A binder for this site on N-acetyl-S-hydroxy-L-cysteine reductase from Bacillales faces a mixed surface. Hydrophobic side chains on the target's helices and strands lie among lysines and acidic residues, and covering the former risks stripping water from the latter.

Target sequence: MSDVVNIVVWSKKGCSYCEEVKNYLNEKGFPFQNIDVSEKEKLRDILQVKYGVRHVPVVEIGRGNQYQGITEIGIEHLDLALANHAQIKEAKR

Starting minibinder, 93 residues: SEEEEEFMAELAAAAAAQGGDSPRARRERRLQRRFYRVHRRRGIDVDDIRAILRTFSEKREHALRRLVKRDAREAGDPEEVAEIEADEAEEAG

The two are predicted to dock like this:
């Protein structure tokens, strides 16, 4: 039940890297929730407090009370994080 | 409000599933309710608020408190600020 990985993508309109991240998750079959920070500067304040950045995309991955924020741009960072969560799921099996 | 109470009931149920009804968990729920109220009044979708709070790790309680106090100060709500500061003093003492 609590083994389902939750993914949240912080994005904005007109952000090509944001679309690349979303397309990649869709191709891999990972559902995610999108938070659009366009014209909502208070959402960027939240990112700054949580992860120390105001840019997007930011991808949050985790389950239960254990989440990490991926603030580096590049699919390789996202791919590594997804693989680590998959290994945790397999090890518990 | 009815929406607020349903939102808080969902958070409380998730906390109970993780064994949380400690004083720390109760302080966290108070912070989450204040966070909800501020951002709902600012027009942020309840689904976005839920996602933001879900991905706060337990180790980020101080970050959440800073966000809630900052928002209360920006809103010009001195009673809310005083309540948050009273919680801080109780925790520190």
């Amino acid at each position: 039940m609590s083994d389902v990985v939750n993914i949240v993508v912080w994005s904005k309109k007109g952000c090509s890297y944001c679309e690349e991240v979303k397309n990649y998750l869709n191709e891999k079959g990972f559902p995610f929730q999108n938070i659009d920070v366009s014209e909502k500067e208070k959402l960027r304040d939240i990112l700054q407090v949580k992860y120390g950045v105001r840019h997007v995309p930011v991808v949050e991955i985790g389950r239960g009370n254990q989440y990490q924020g991926i603030t580096e741009i590049g699919i390789e960072h996202l791919d590594l994080a997804l693989a680590n969560h998959a290994q945790i799921k397999e090890a518990k099996r | 409000s009815e929406e607020e109470e349903e939102f808080m009931a969902e958070l409380a149920a998730a906390a109970a599933a993780q064994g949380g009804d400690s004083p720390r968990a109760r302080r966290e729920r108070r912070l989450q309710r204040r966070f909800y109220r501020v951002h709902r009044r600012r027009g942020i979708d309840v689904d976005d608020i839920r996602a933001i709070l879900r991905t706060f790790s337990e180790k980020r309680e101080h970050a959440l408190r800073r966000l809630v106090k900052r928002d209360a100060r920006e809103a010009g709500d001195p009673e809310e600020v005083a309540e948050i500061e009273a919680d801080e003093a109780e925790e520190a003492g």

At the start, binder Phe35, Ile52 and Leu67 gather around target Ile46. Binder Thr55 hydrogen-bonds to target Lys50 and Glu60, and binder Glu74 forms a salt bridge with target Lys42. All structures and binding changes here are computed, not measured. Each variant is made from, and compared with, the best design so far, and only improvements are carried forward.

## Variant 1

Could K59D+E61M cost the binder some of its grip? No, the predicted grip tightens, and both substitutions are kept. Neither position, in a loop and helix 4 respectively, touches the target steadily before or after. Between them, binder Arg60 gains a hydrogen bond to the backbone of target Lys50, so the benefit may be indirect.

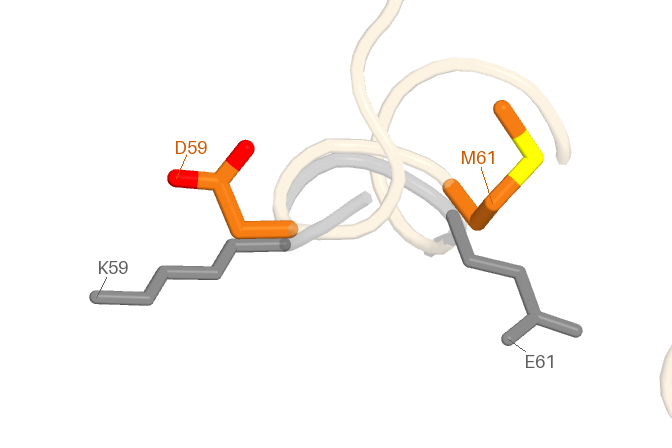
K59D+E61M, with old side chains gray and new ones orange; target residues, blue in close-ups, are too distant to appear. Dashes in these pictures mark polar contacts in a single prediction; the text follows the consensus of the predictions, so the two can differ.

## Variant 2

How would I52F+S57Y change the interaction? It is predicted to weaken greatly, with no reliable bound structure. Binder Ile52 in helix 3 had nestled against target Trp10, Ile35 and Ile46, where a rigid ring may not fit. The loop substitution, near target Asn65, could also contribute.

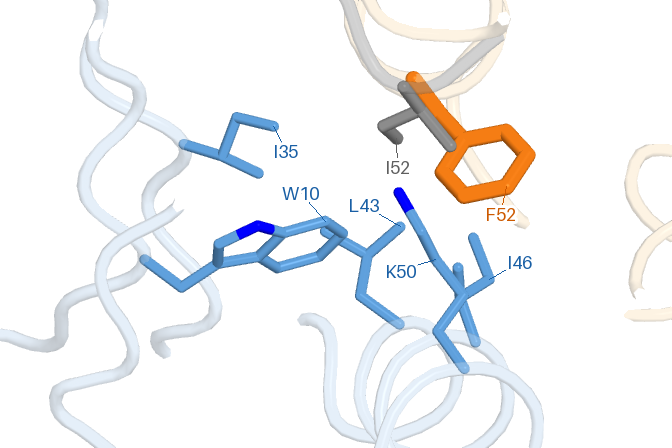
I52F with target Trp10, Ile35 and Ile46.

## Variant 3

Does I52M+T55Y improve binding? No, it is a large predicted regression, and the binder cannot be placed with confidence. Methionine replaces a branched hydrophobic side chain, while tyrosine is probably too long to reproduce threonine's hydrogen bonding at target Lys50 and Glu60. Either could be responsible.

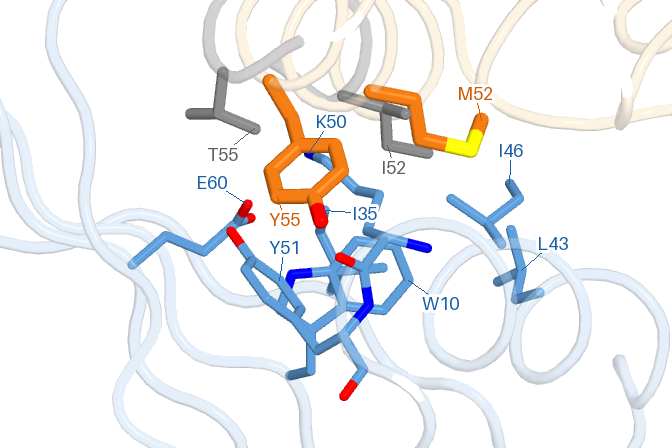
I52M+T55Y laid onto the earlier pose, with target Trp10, Ile46, Lys50 and Glu60.

## Variant 4

How would D48N+E58R change engagement with the target? Predicted engagement stays about the same. Binder residue 48 in helix 3 rests against target Ile35 as either acid or amide, suggesting that its charge matters little. Loop residue 58 only grazes target Asn65 in both forms.

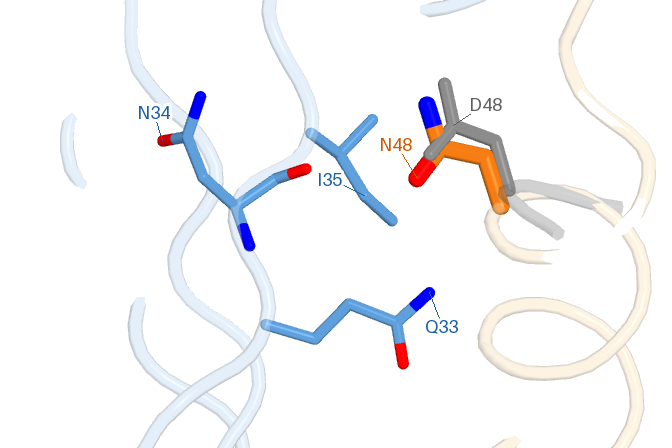
D48N with target Gln33, Asn34 and Ile35.

## Variant 5

Could F35D+T55Q loosen the grip? Yes, the predicted grip loosens sharply, and no dependable complex emerges. Aspartate puts a charge where helix 2's Phe35 covered target Ile46, and glutamine may overreach the partners of binder Thr55. Their effects cannot be separated.

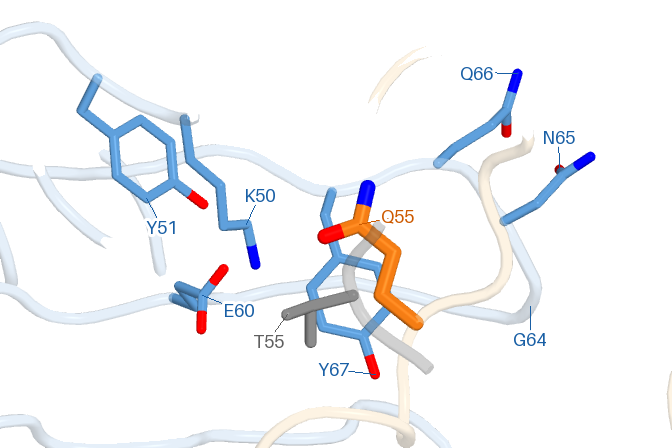
T55Q with target Lys50, Glu60 and Tyr67.

## Variant 6

How would A14R+D21N+R34H+D71T change the interaction? It is predicted to strengthen, making this the best design so far. Only Thr71, in helix 4, reaches the target steadily: it lies against target Lys42 and hydrogen-bonds to it, whereas aspartate had no lasting contact. Binder His39 and Ile44 also close around that lysine. Threonine is thus the likeliest contributor, though it is not tested alone.

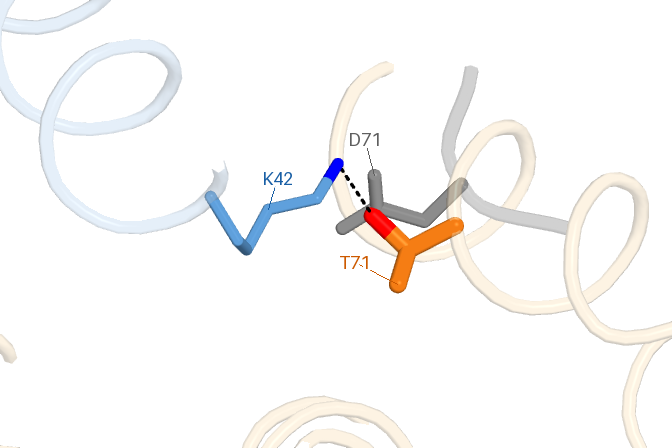
D71T with target Lys42.

## Variant 7

Is N21D+P23A an improvement? No, predicted binding is neither better nor worse. Both positions, in a loop and helix 2, lack steady target contacts before and after.

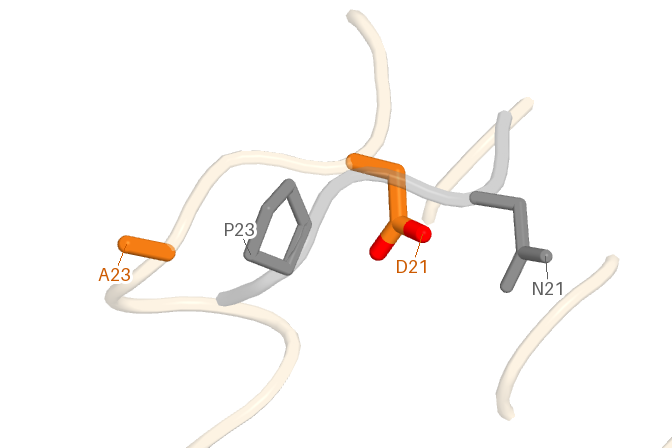
N21D+P23A, with no target residue close enough to draw.

## Variant 8

How would I44L+D47E+R70Y+E74D change engagement? It weakens predicted engagement. Binder loop residue 44 keeps target Leu43 but releases target Lys42, which also loses its packing with binder His39 and its hydrogen bond to Thr71. Those losses may outweigh removing binder Arg70's positive charge from beside the lysine. Binder Asp74 retains the salt bridge, and Glu47 makes a backbone hydrogen bond with target Gln33.

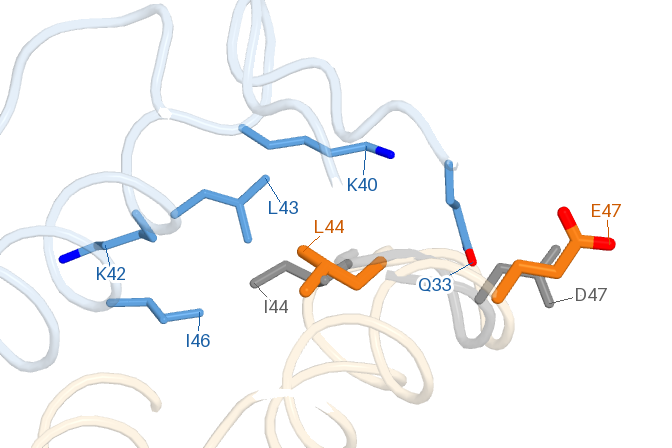
I44L+D47E with target Gln33, Lys42 and Leu43.

## Variant 9

Could F56Q+E74Q cost some grip? No, the computed grip stays about as before. The binder's loop gives up Phe56's packing against target Val49 and Lys50, and helix 4 loses its salt bridge to target Lys42. Binder Arg60 settles against target Lys50, perhaps compensating.

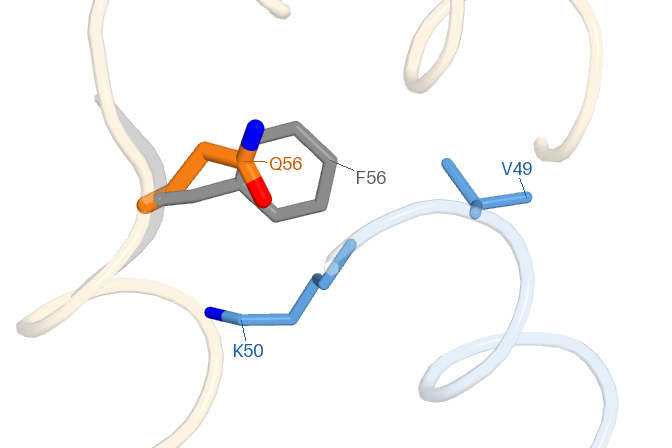
F56Q with target Val49 and Lys50.

## Variant 10

How would F35I+T71D change the interaction? It would weaken it, by prediction. The smaller isoleucine loses the phenylalanine's contact with target Ile46. Binder Asp71 trades threonine's hydrogen bond and packing for a salt bridge with target Lys42, which apparently cannot offset the losses.

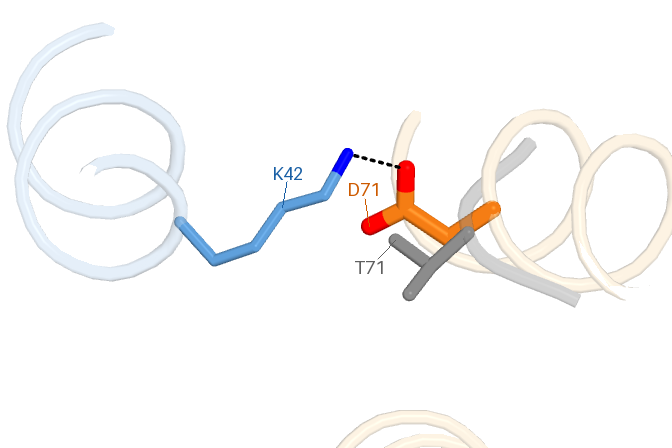
T71D with target Lys42.

## Variant 11

Does R42Q+F56P+A63P+T71D improve binding? No, it is a predicted regression, although binder Gln42 removes a like charge near target Lys42 and binder Asp71 pairs with that lysine. Binder residue 56 shifts from target Val49 and Lys50 to Tyr67. Prolines in the loop and helix 4 may strain the backbone, and losing Thr71 may add to the cost.

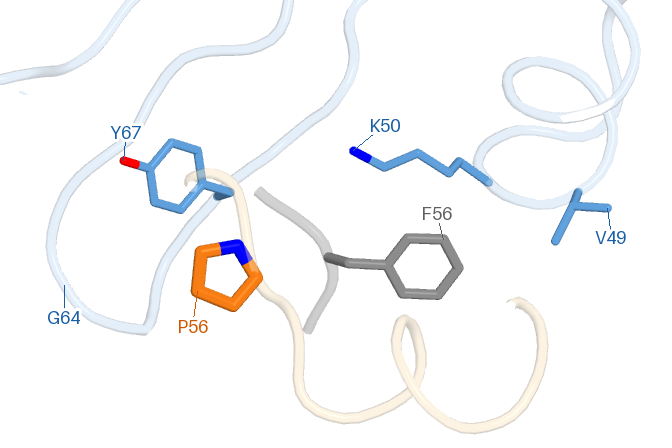
F56P with target Val49, Lys50 and Tyr67.

## Variant 12

How would F7L+E28F change engagement? It strengthens modelled engagement and becomes the best design so far. Neither position, in helices 1 and 2, contacts the target steadily, and binder Thr55 loses a backbone hydrogen bond to target Lys50. The contacts do not explain this gain.

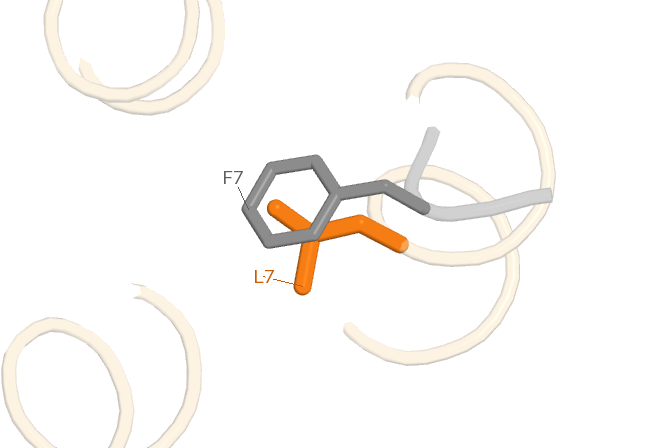
F7L, with no target residue near enough to show.

## Variant 13

Could R54H+F56V cost the binder some grip? Yes, the predicted grip loosens. Valine only brushes target Lys50, where phenylalanine lay against it, and histidine in helix 3 loses arginine's glancing contacts with target Asn6 and Gln33. Unlike in variant 9, no new contact appears, which may explain the difference.

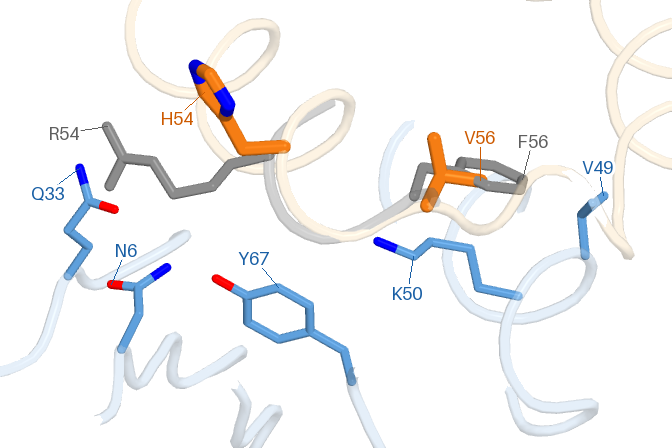
R54H+F56V with target Asn6, Gln33, Lys50 and Tyr67.

## Variant 14

How would D47E+T71D change the interaction? It is expected to weaken. Binder residue 47 keeps its backbone hydrogen bond to target Gln33, while residue 71 swaps its hydrogen bond with target Lys42 for a salt bridge. Suspicion falls on Asp71, since a carboxylate is costlier to dehydrate than a hydroxyl, but Glu47 is not ruled out.

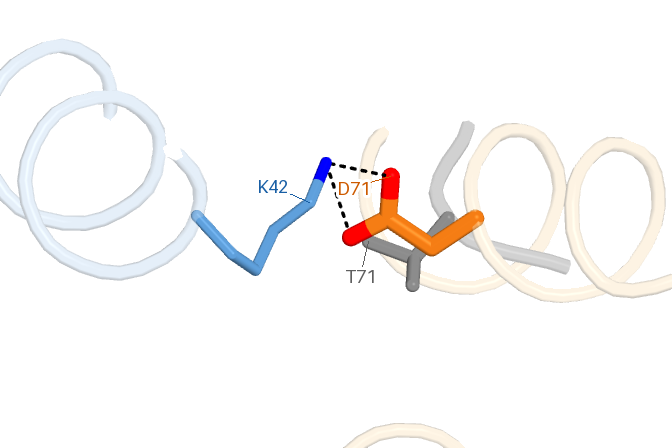
T71D beside target Lys42.

## Variant 15

Is R42K+I44V+D48L+L67F an improvement? No, predicted binding is far worse. Binder Leu48 adds contact with target Leu43, and binder Phe67 with target Asp45, but the shorter Val44 loses hold of target Lys42 and Leu43. That lysine also loses binder His39's packing and Thr71's hydrogen bond. Extra hydrophobic bulk seems a poor replacement for this cluster.

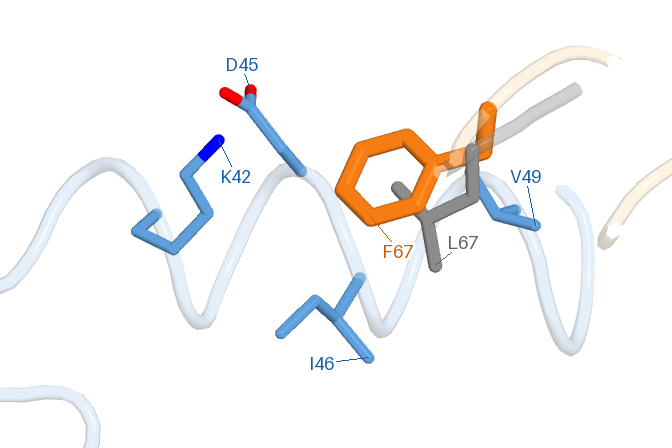
L67F with target Lys42, Asp45, Ile46 and Val49.

## Variant 16

How would T55I+R60Q change engagement? It greatly weakens predicted engagement. Isoleucine still lies against target Glu60 and Tyr67 but has no hydroxyl to offer the carboxylate. Binder Gln60 loses arginine's hydrogen bond to the backbone of target Lys50. Both polar losses plausibly matter.

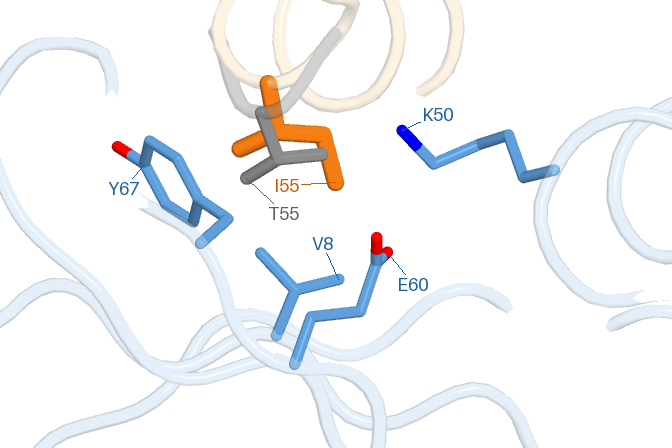
T55I with target Val8, Lys50, Glu60 and Tyr67.

## What this target wants

The best design overall is variant 12, which carries F7L+A14R+D21N+E28F+R34H+K59D+E61M+D71T. It is predicted to bind far better than the start, with a confidently modelled interface.

Final sequence: SEEEEELMAELAARAAAQGGNSPRARRFRRLQRHFYRVHRRRGIDVDDIRAILRTFSEDRMHALRRLVKRTAREAGDPEEVAEIEADEAEEAG

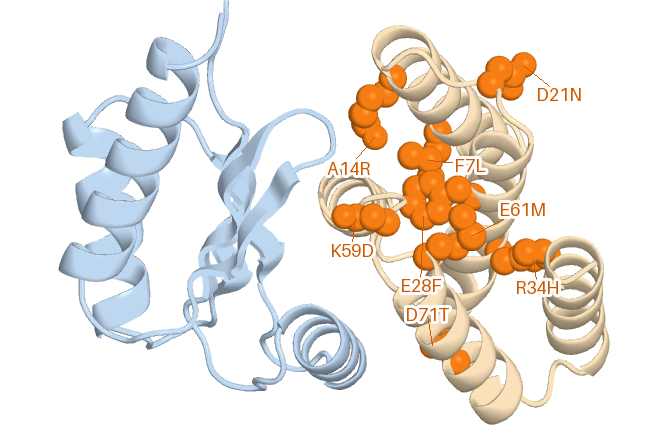
The final complex, with the target pale blue, the binder pale orange and side chains that differ from the start as orange spheres.

The predictions favor a hydrophobic center: aromatic Phe35 and aliphatic Ile52 and Leu67 on the binder, together covering target Trp10, Ile46 and Val49. Beside it, they favor a small hydroxyl side chain, binder Thr55, at target Lys50 and Glu60, and a long donor, binder Arg60, reaching that lysine's backbone. Target Lys42 appears best enclosed by binder His39, Ile44 and a neutral Thr71.

The predictions disfavor variants that replace binder Phe35, Ile44, Ile52 or Thr55, restore Asp71, or put prolines at 56 and 63, while tolerating amides at 48, 56 and 74. Because substitutions always come in groups, each preference remains an inference.